# Nanobody variants against a bacterial PPOX class oxidoreductase

The target is a bacterial F420-dependent PPOX class oxidoreductase of the TIGR03618 family: MKTQIPDSVKPWFDAPEFATIATMLPDGQPHLSVVWVERDGDELLVSTVKGRRKHLNIEKNSKVTLLVYPKEAPYSYVEVRGTATMTEEGGRELIDRAAKAYMDLDRYPMDDGTDNVRVVVRITPKKIVTLLR

The starting binder is a 120-residue nanobody: EVQLVESGGGVVQPGGSLRLSCAASGFSFRTYVMYWYRQAAGIERELIASIGILGGTDYVDSVKGRFTISRDNSENTMYLQMNSLRAEDTGLYYCAAGDPLDDAPHALYWGQGTLVTVSS

The predicted pose of the binder on its target:
């Protein structure tokens, strides 16, 4: 049985809200970064690049936590605790869709002329905590 | 083709001022974090100033209050206003661009550098 994202908070994952993702450093300290997020049913997608800190952290420990709140009402939030899988397949498509949603760009240009390898981080929720105020 | 071209370097006396420019082409300038790095002889390049896509700025302590980074998205140009220059500011100054989604200040593109010499 899959953990389901409540309908009441799905719009936050479908809107251009920013998310914070927590991954675990090798020494056990959480590493936090701001990310773009896309919802795929009850799963969440985050784009990263092979070799970035969150990519390296997830390779060693697939447990992730993601936090989203609306900028205009920050006392309301959703926390998603889950596990991540990673694949290179679909990485270009994901970052391009995110660039359209967050920046109104048809294509994400930041990888042009680089050795970057885009990675899809797929987060399967295990527990979802909502606080609506 | 991505290009970053620095200009405005030169020789200046201590206490003087210079304004560096970085002209960008071949990419969507407004969507990149922009950086200034400098490299003194025999030392690794150091990040000295950054400016985000919404104009937020950060500086290393050694230049705070003396240097001002700015950007003009309509002209695809970044600037560094350098005031109260000191001998230790001598070096090669590089423009760089980075991904705002990176979790570290990692330069994706580099300019060729413009030389600043502060000497009496």
């Amino acid at each position: 049985m899959k953990t389901q994202i409540p309908d009441s908070v799905k719009p936050w994952f479908d809107a251009p809200e920013f998310a914070t993702i927590a991954t675990m450093l090798p020494d056990g300290q959480p590493h936090l970064s701001v990310v773009w997020v896309e919802r795929d049913g009850d799963e969440l997608l985050v784009s990263t690049v092979k070799g970035r800190r969150k990519h390296l952290n997830i390779e060693k420990n697939s447990k992730v936590t993601l936090l989203v709140y609306p900028k205009e009402a920050p006392y309301s939030y959703v926390e998603v605790r889950g596990t991540a899988t990673m694949t290179e397949e679909g990485g270009r498509e994901l970052i391009d869709r995110a660039a359209k949603a967050y920046m109104d760009l048809d294509r994400y240009p930041m990888d042009d002329g680089t050795d970057n390898v885009r990675v899809v981080v797929r987060i399967t929720p295990k527990k979802i905590v909502t606080l609506l105020r | 083709e991505v290009q970053l071209v620095e200009s405005g370097g030169g020789v200046v006396q201590p206490g003087g001022s210079l304004r560096l420019s970085c002209a960008a082409s071949g990419f969507s300038f407004r969507t990149y974090v922009m950086y200034w790095y400098r490299q003194a002889a025999g030392i690794e390049r150091e990040l000295i100033a950054s400016i985000g896509i919404l104009g937020g700025t950060d500086y290393v302590d050694s230049v705070k209050g003396r240097f001002t980074i700015s950007r003009d998205n309509s002209e695809n140009t970044m600037y560094l206003q350098m005031n109260s220059l000191r001998a230790e500011d001598t070096g090669l100054y590089y423009c760089a661009a980075g991904d705002p989604l990176d979790d570290a200040p990692h330069a994706l593109y580099w300019g060729q550098g413009t030389l600043v010499t502060v000497s009496s």

The target site combines a basic patch (Arg52, Arg53, Lys54 and Arg118) with a largely nonpolar surface (Trp36, Met103, Leu105, Tyr108, Pro109 and Met110), bordered by Asp111, Asp112 and Thr114. The nanobody meets it through CDR1 and CDR3. All structures and binding outcomes here come from prediction, and none has been measured.

Numbering is sequential along each chain and follows no antibody scheme. Below, residues belong to the binder unless assigned to the target. Each mutant is made from the best design so far and compared with it.

## CDR3 and the neighbouring CDR1

The first mutant changes aspartate 102 to alanine, removing a CDR3 side chain that lies against target Arg52 and forms a salt bridge with it. After this substitution, the binder is predicted to lose affinity, so aspartate stays. No reliable pose emerges, but loss of the charge pair is the likely cause.

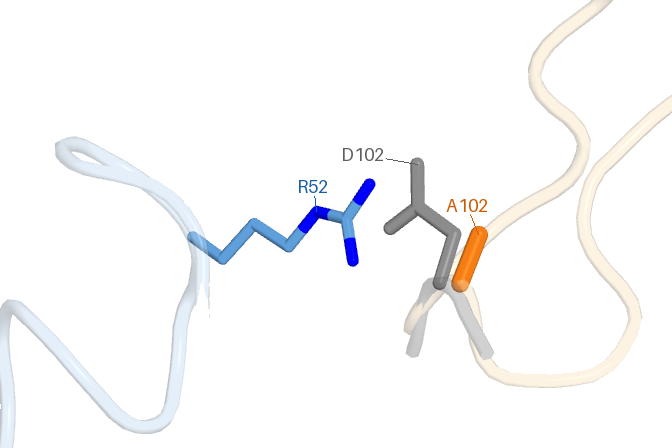
Aspartate 102 to alanine beside target Arg52, with the old side chain gray, the new one orange and the target blue. Only one of the repeated predictions is pictured each time, with dashes for its possible hydrogen bonds; the description keeps to bonds found in a majority of the models.

Tyrosine 32 to phenylalanine is paired with aspartate 99 to glycine. Tyr32 touches target Pro109 and Met110 and hydrogen-bonds to the proline's backbone. Asp99 forms salt bridges with target Arg52 and Arg118, hydrogen-bonds to target Tyr108, and rests against that residue and target Met110. This mutant's predicted grip is looser than before, and it is dropped. Its placement is uncertain, though both substitutions remove polar groups that may anchor the loops.

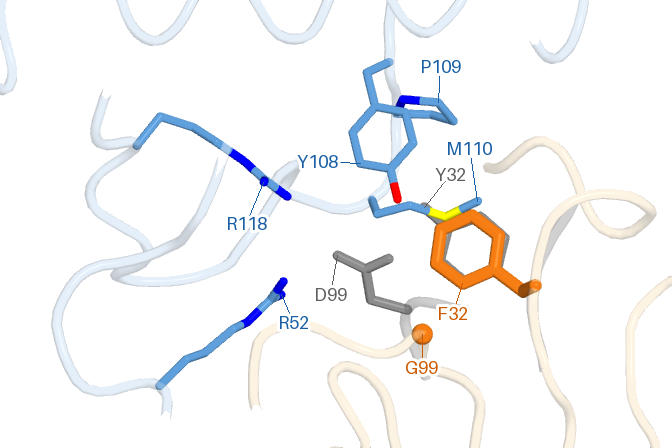
Aspartate 99 to glycine and tyrosine 32 to phenylalanine, overlaid on the earlier pose near target Arg52, Pro109 and Arg118.

The same contacts are at stake in tyrosine 32 to arginine with aspartate 99 to valine. If these substitutions are made, the binder is expected to bind worse, and neither is kept. The new contacts are unresolved. Valine cannot pair with the target arginines, and Arg32 may be a poor match for a nonpolar surface.

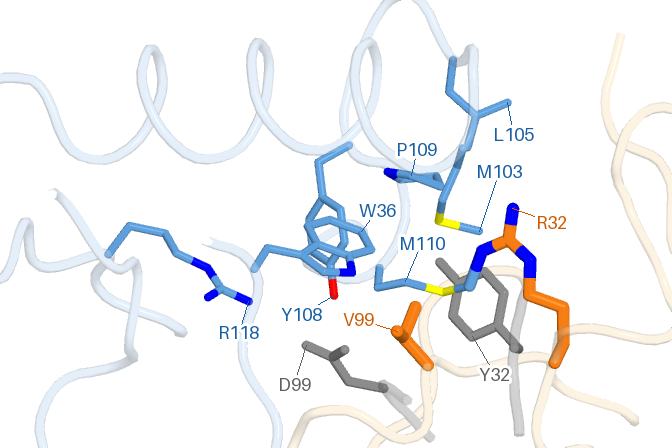
Aspartate 99 to valine and tyrosine 32 to arginine near target Tyr108, Pro109, Met110 and Arg118.

Serine 28 to phenylalanine alters a CDR1 residue with no stable contact, while aspartate 99 to proline again replaces the partner of target Arg52 and Arg118. Predicted affinity falls, and the starting design stands. With no dependable model, the missing carboxylate is a plausible common thread, although proline could also distort CDR3.

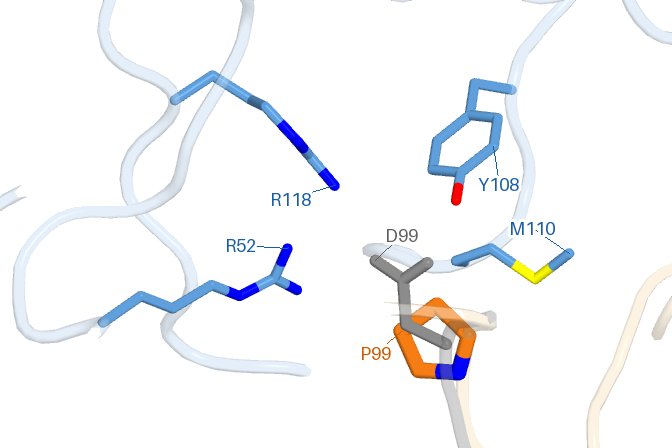
Aspartate 99 to proline, overlaid on the earlier pose near target Arg52, Tyr108, Met110 and Arg118.

Leucine 101 to glutamine accompanies aspartate 103 to glutamine. Leu101 sits against target Trp36 and Tyr108. Asp103 touches target His31 and Arg53, hydrogen-bonds to the backbone of target Arg53 and Lys54, and forms a salt bridge with that lysine. The modelled grip loosens, and both substitutions are discarded. The pose is unclear, and either lost hydrophobic packing or lost charge could be responsible.

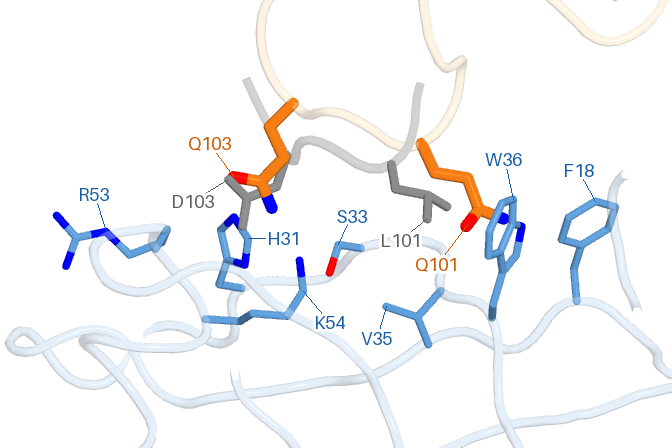
Leucine 101 and aspartate 103, each to glutamine, near target His31, Trp36, Arg53 and Lys54.

## The edges of the interface and CDR2

Serine 28 to isoleucine is combined with leucine 108 to aspartate. The serine has no regular partner, whereas Leu108 in CDR3 contacts target Met110 and Thr114. With both changes, the binder is predicted to bind better, and this becomes the best design so far. Ile28 reaches target Leu105, and Asp108 keeps only target Thr114. Asp99 and Asp103 also gain packing against target Arg52 and Lys54, respectively. The added hydrophobic contact or a better-seated CDR3 may explain the gain.

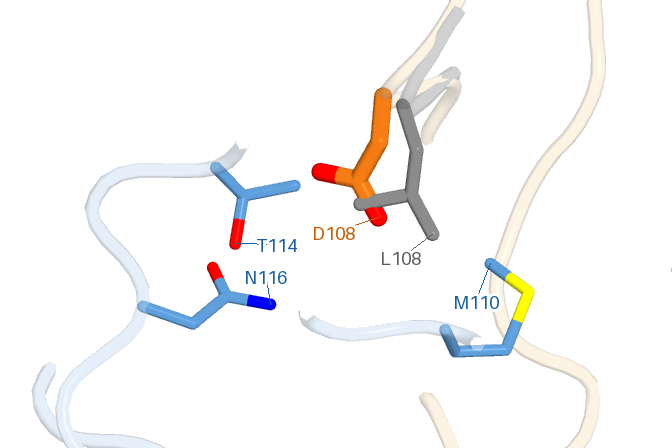
Leucine 108 to aspartate near target Met110, Thr114 and Asn116.

Next come glycine 98 to phenylalanine and tyrosine 109 to serine. Gly98 grazes target Met110, while Tyr109 contacts target Thr114 and hydrogen-bonds to the backbone of target Asp112. After these substitutions, the binder shows a large computed loss in affinity and is set aside. It cannot be placed reliably. Phenylalanine may crowd the loop, and serine is probably too short to replace tyrosine.

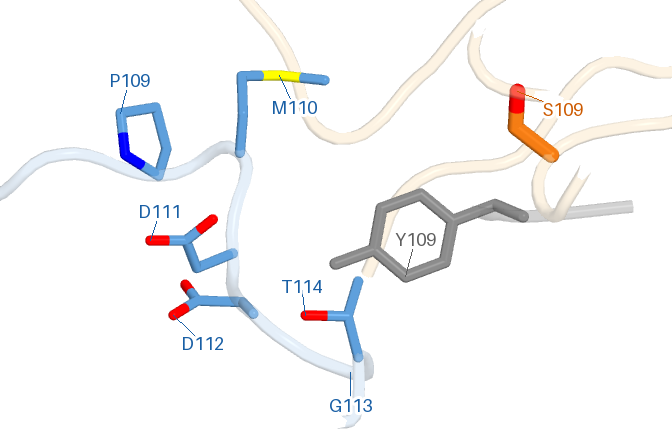
Tyrosine 109 to serine beside the target loop from Pro109 to Thr114.

Leucine 54 to aspartate changes a CDR2 residue that makes no lasting contact with the target. The predicted grip is tighter than before, and Asp54 is carried forward. The aspartate has no steady partner either, and Asp103 loses its packing against target Lys54, so the contacts do not explain this result.

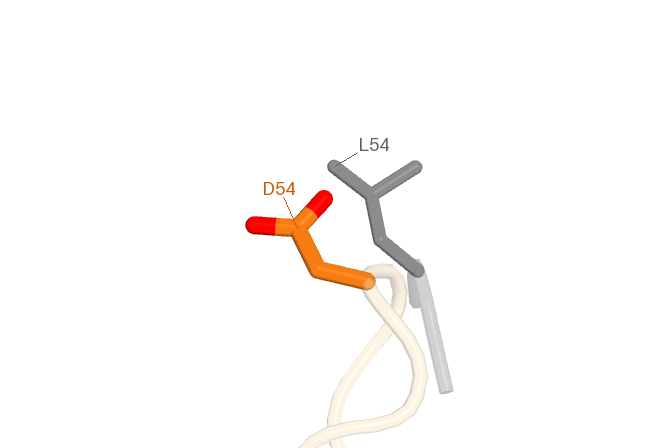
Leucine 54 to aspartate, with no target residue near enough to draw.

## CDR3 from the basic patch to target Thr114

Isoleucine 28 to threonine and proline 100 to aspartate replace residues lying against target Leu105 and Met110, respectively. If both are made, the binder is expected to bind far worse, so neither is retained. No trustworthy pose results. Both reduce nonpolar surface, and removing proline may also leave CDR3 more flexible.

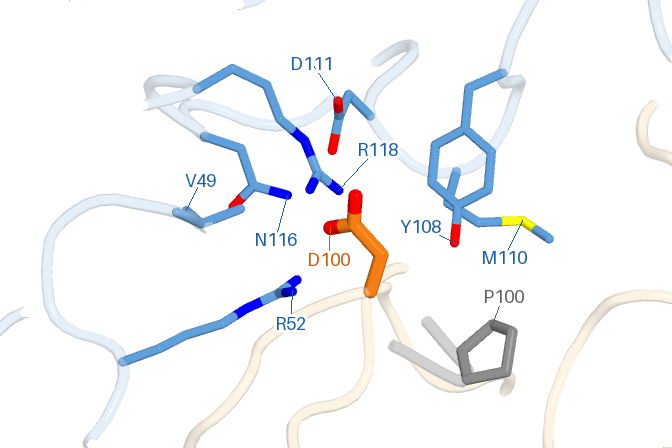
Proline 100 to aspartate, overlaid on the earlier pose near target Arg52, Tyr108, Met110 and Asp111.

Aspartate 99 to isoleucine with leucine 101 to tyrosine alters both the link to target Arg52 and Arg118 and the contact with target Trp36 and Tyr108. Predicted affinity drops sharply, and the pair is rejected. The geometry is uncertain, but isoleucine cannot form salt bridges and tyrosine may not fit where leucine does.

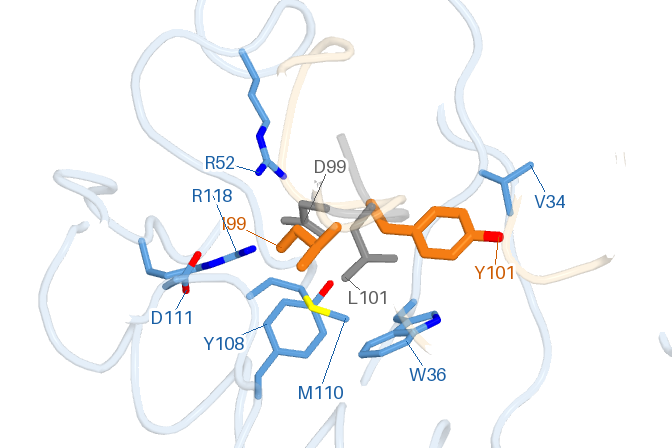
Aspartate 99 to isoleucine and leucine 101 to tyrosine, overlaid on the earlier pose near target Trp36, Arg52, Tyr108 and Arg118.

Aspartate 108 to phenylalanine replaces a side chain that touches target Thr114. The computed grip is much looser, and Asp108 stays. Phenylalanine contacts both target Met110 and Thr114, as leucine does, but Asp99 no longer packs against target Arg52. A bulky hydrophobic residue here may therefore gain local contact at the expense of the loop's fit elsewhere.

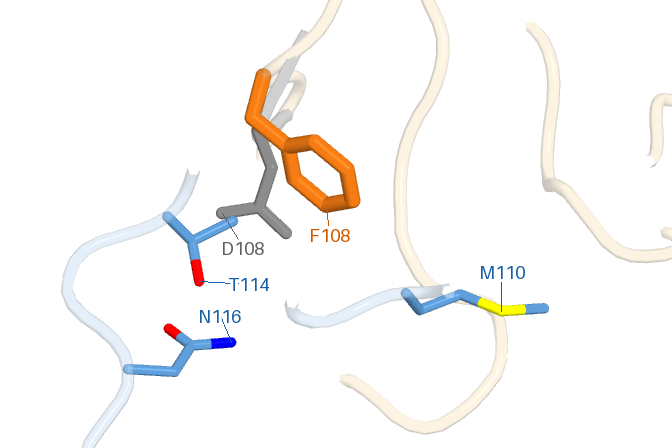
Aspartate 108 to phenylalanine near target Met110, Thr114 and Asn116.

Aspartate 102 to alanine returns in the current background, where the aspartate still pairs with target Arg52. With this change, the binder is predicted to bind far worse, and aspartate is retained. Alanine only brushes the arginine, which supports the inference that the salt bridge matters.

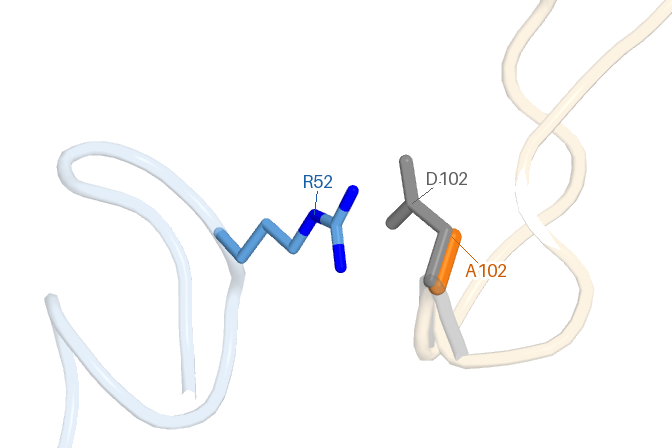
Aspartate 102 to alanine next to target Arg52.

Aspartate 103 to proline replaces the residue that engages target His31, Arg53 and Lys54. After this substitution, the binder shows a large predicted loss in affinity, so Asp103 remains. Although no pose is well supported, proline cannot reproduce the carboxylate's hydrogen bonds or salt bridge, and it may bend the loop.

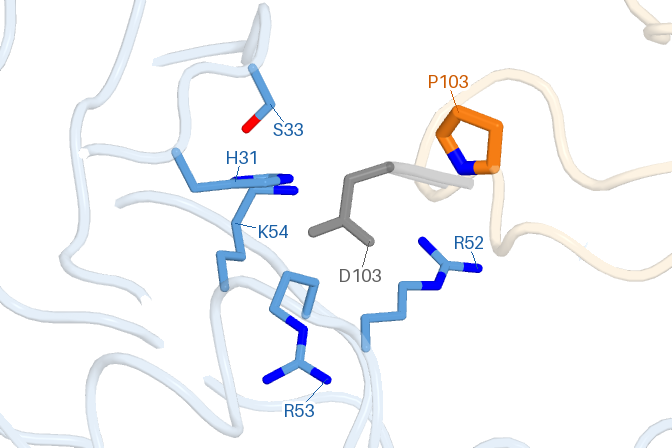
Aspartate 103 to proline, overlaid on the earlier pose near target His31, Arg53 and Lys54.

## CDR1 and the nonpolar surface

Isoleucine 28 to tyrosine is made with tyrosine 32 to methionine. Ile28 contacts target Leu105, while Tyr32 touches target Met110 and hydrogen-bonds to the backbone of target Pro109. The modelled grip tightens, making this the best design so far. Tyr28 spans target Leu105 and Pro109, and Met32 keeps target Met110 without the hydrogen bond. That target methionine also gains contact with Tyr109 and loses it with Pro100. Broader nonpolar packing may outweigh the lost bond, but neither substitution can be credited alone.

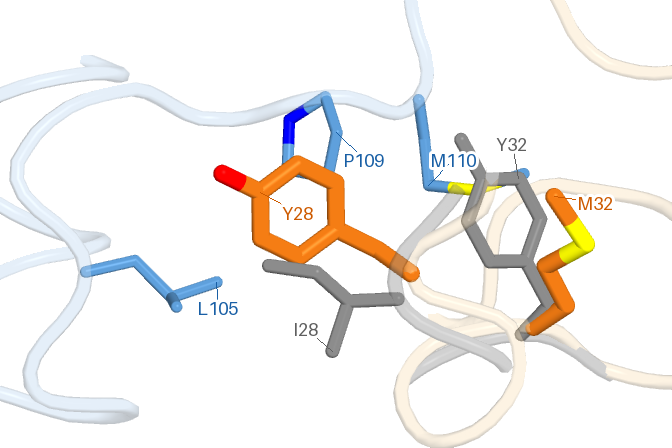
Isoleucine 28 to tyrosine and tyrosine 32 to methionine near target Leu105, Pro109 and Met110.

Arginine 30 to glycine is paired with methionine 32 to arginine. Arg30 skims target Met103 and Leu105, and Met32 rests on target Met110. If both are changed, the binder is expected to bind much worse, and the mutant is dropped. Gly30 has no stable contact, while Arg32 touches target Met110 and hydrogen-bonds to its backbone. Thr31 and Pro100 gain contact with that methionine, and Tyr109 loses it. These contacts do not readily explain the loss, though partly burying a charge or loosening CDR1 could contribute.

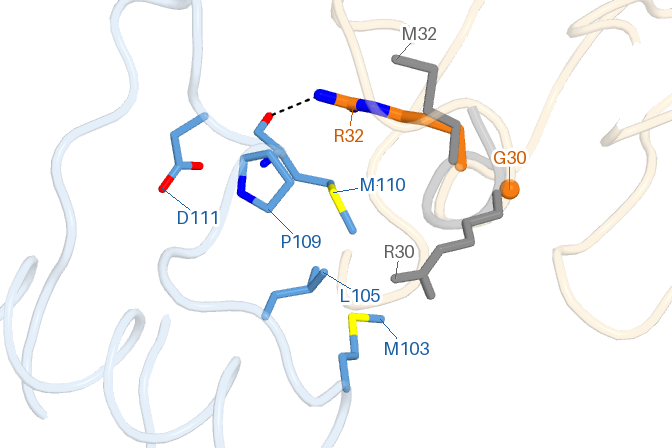
Arginine 30 to glycine and methionine 32 to arginine near target Met103, Leu105 and Met110.

Arginine 30 to valine with leucine 101 to tryptophan changes the same glancing contact and the residue against target Trp36 and Tyr108. Computed affinity falls steeply, and neither is kept. The binding mode is unresolved, but tryptophan may be too large for the space leucine fills.

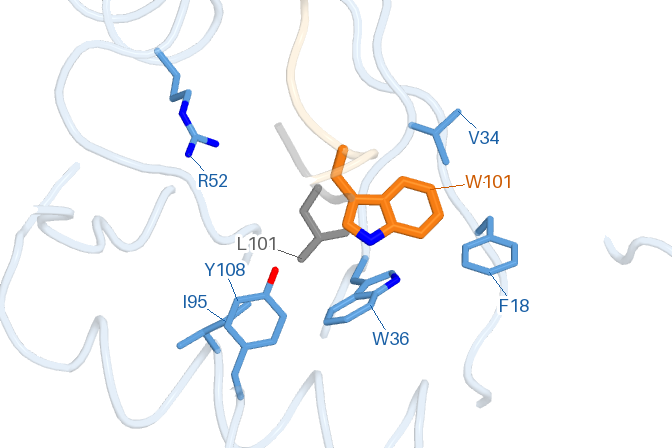
Leucine 101 to tryptophan near target Phe18, Trp36, Ile95 and Tyr108.

Methionine 32 to tyrosine and aspartate 102 to alanine replace partners of target Met110 and Arg52, respectively. The predicted grip is far looser, and the pair is discarded. No convincing pose is available. Since Ala102 is unfavorable alone, the lost salt bridge may be explanation enough, leaving the tyrosine's effect unknown.

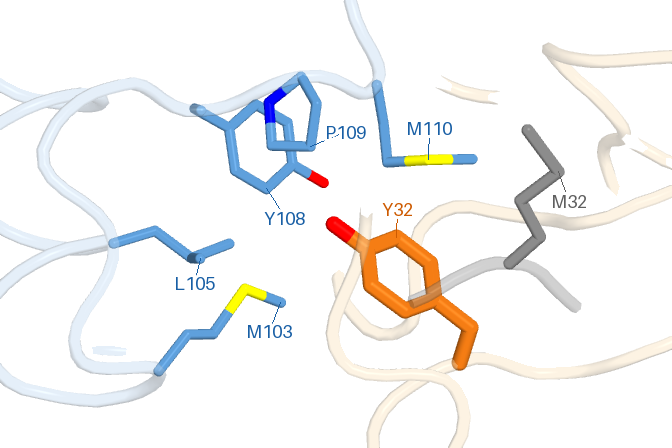
Methionine 32 to tyrosine near target Leu105, Tyr108, Pro109 and Met110.

Methionine 32 to tyrosine is also combined with glycine 98 to phenylalanine. Both old residues meet target Met110, the glycine only lightly. With these changes, the binder is predicted to bind far worse, and neither is adopted. The new contacts are uncertain, but both mutants carrying Phe98 fare poorly, which suggests crowding at the base of CDR3.

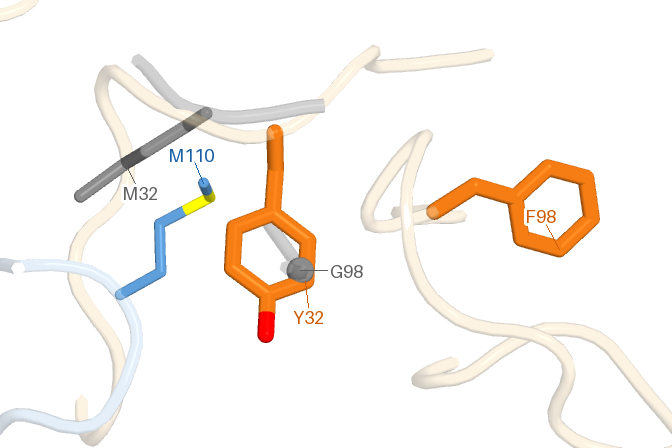
Methionine 32 to tyrosine and glycine 98 to phenylalanine beside target Met110.

## The interface as a whole

The best design overall carries Tyr28, Met32, Asp54 and Asp108: EVQLVESGGGVVQPGGSLRLSCAASGFYFRTMVMYWYRQAAGIERELIASIGIDGGTDYVDSVKGRFTISRDNSENTMYLQMNSLRAEDTGLYYCAAGDPLDDAPHADYWGQGTLVTVSS

It is predicted to bind far better than the starting nanobody, with moderate confidence in the modelled interface.

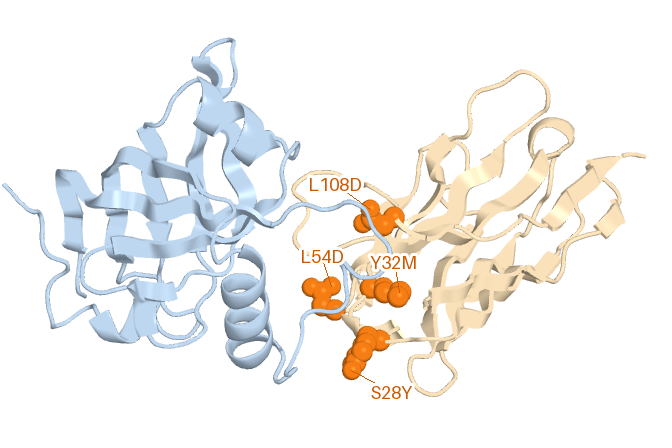
The final complex, with the target pale blue, the binder pale orange and side chains that differ from the start as orange spheres.

The predictions favor an acidic CDR3 facing the basic patch. Asp99 pairs with target Arg52 and Arg118 despite the nearby target Asp111, Asp102 pairs with target Arg52, and Asp103 engages target Lys54 and the adjoining backbone. Single substitutions support the roles of positions 102 and 103, whereas the evidence at 99 comes only from double mutants. Aspartate is also preferred to phenylalanine at 108 and, for unclear reasons, to leucine at 54.

On the nonpolar surface, the predictions favor uncharged side chains: Tyr28 on target Leu105 and Pro109, Thr31 on target Met103, Met32 and Tyr109 on target Met110, and a medium-sized Leu101 against target Trp36 and Tyr108. They argue most directly against removing the CDR3 carboxylates. Less certainly, because these substitutions occur only in pairs, they also disfavor bulk at 98, a polar or aromatic residue at 101, and arginine at 32.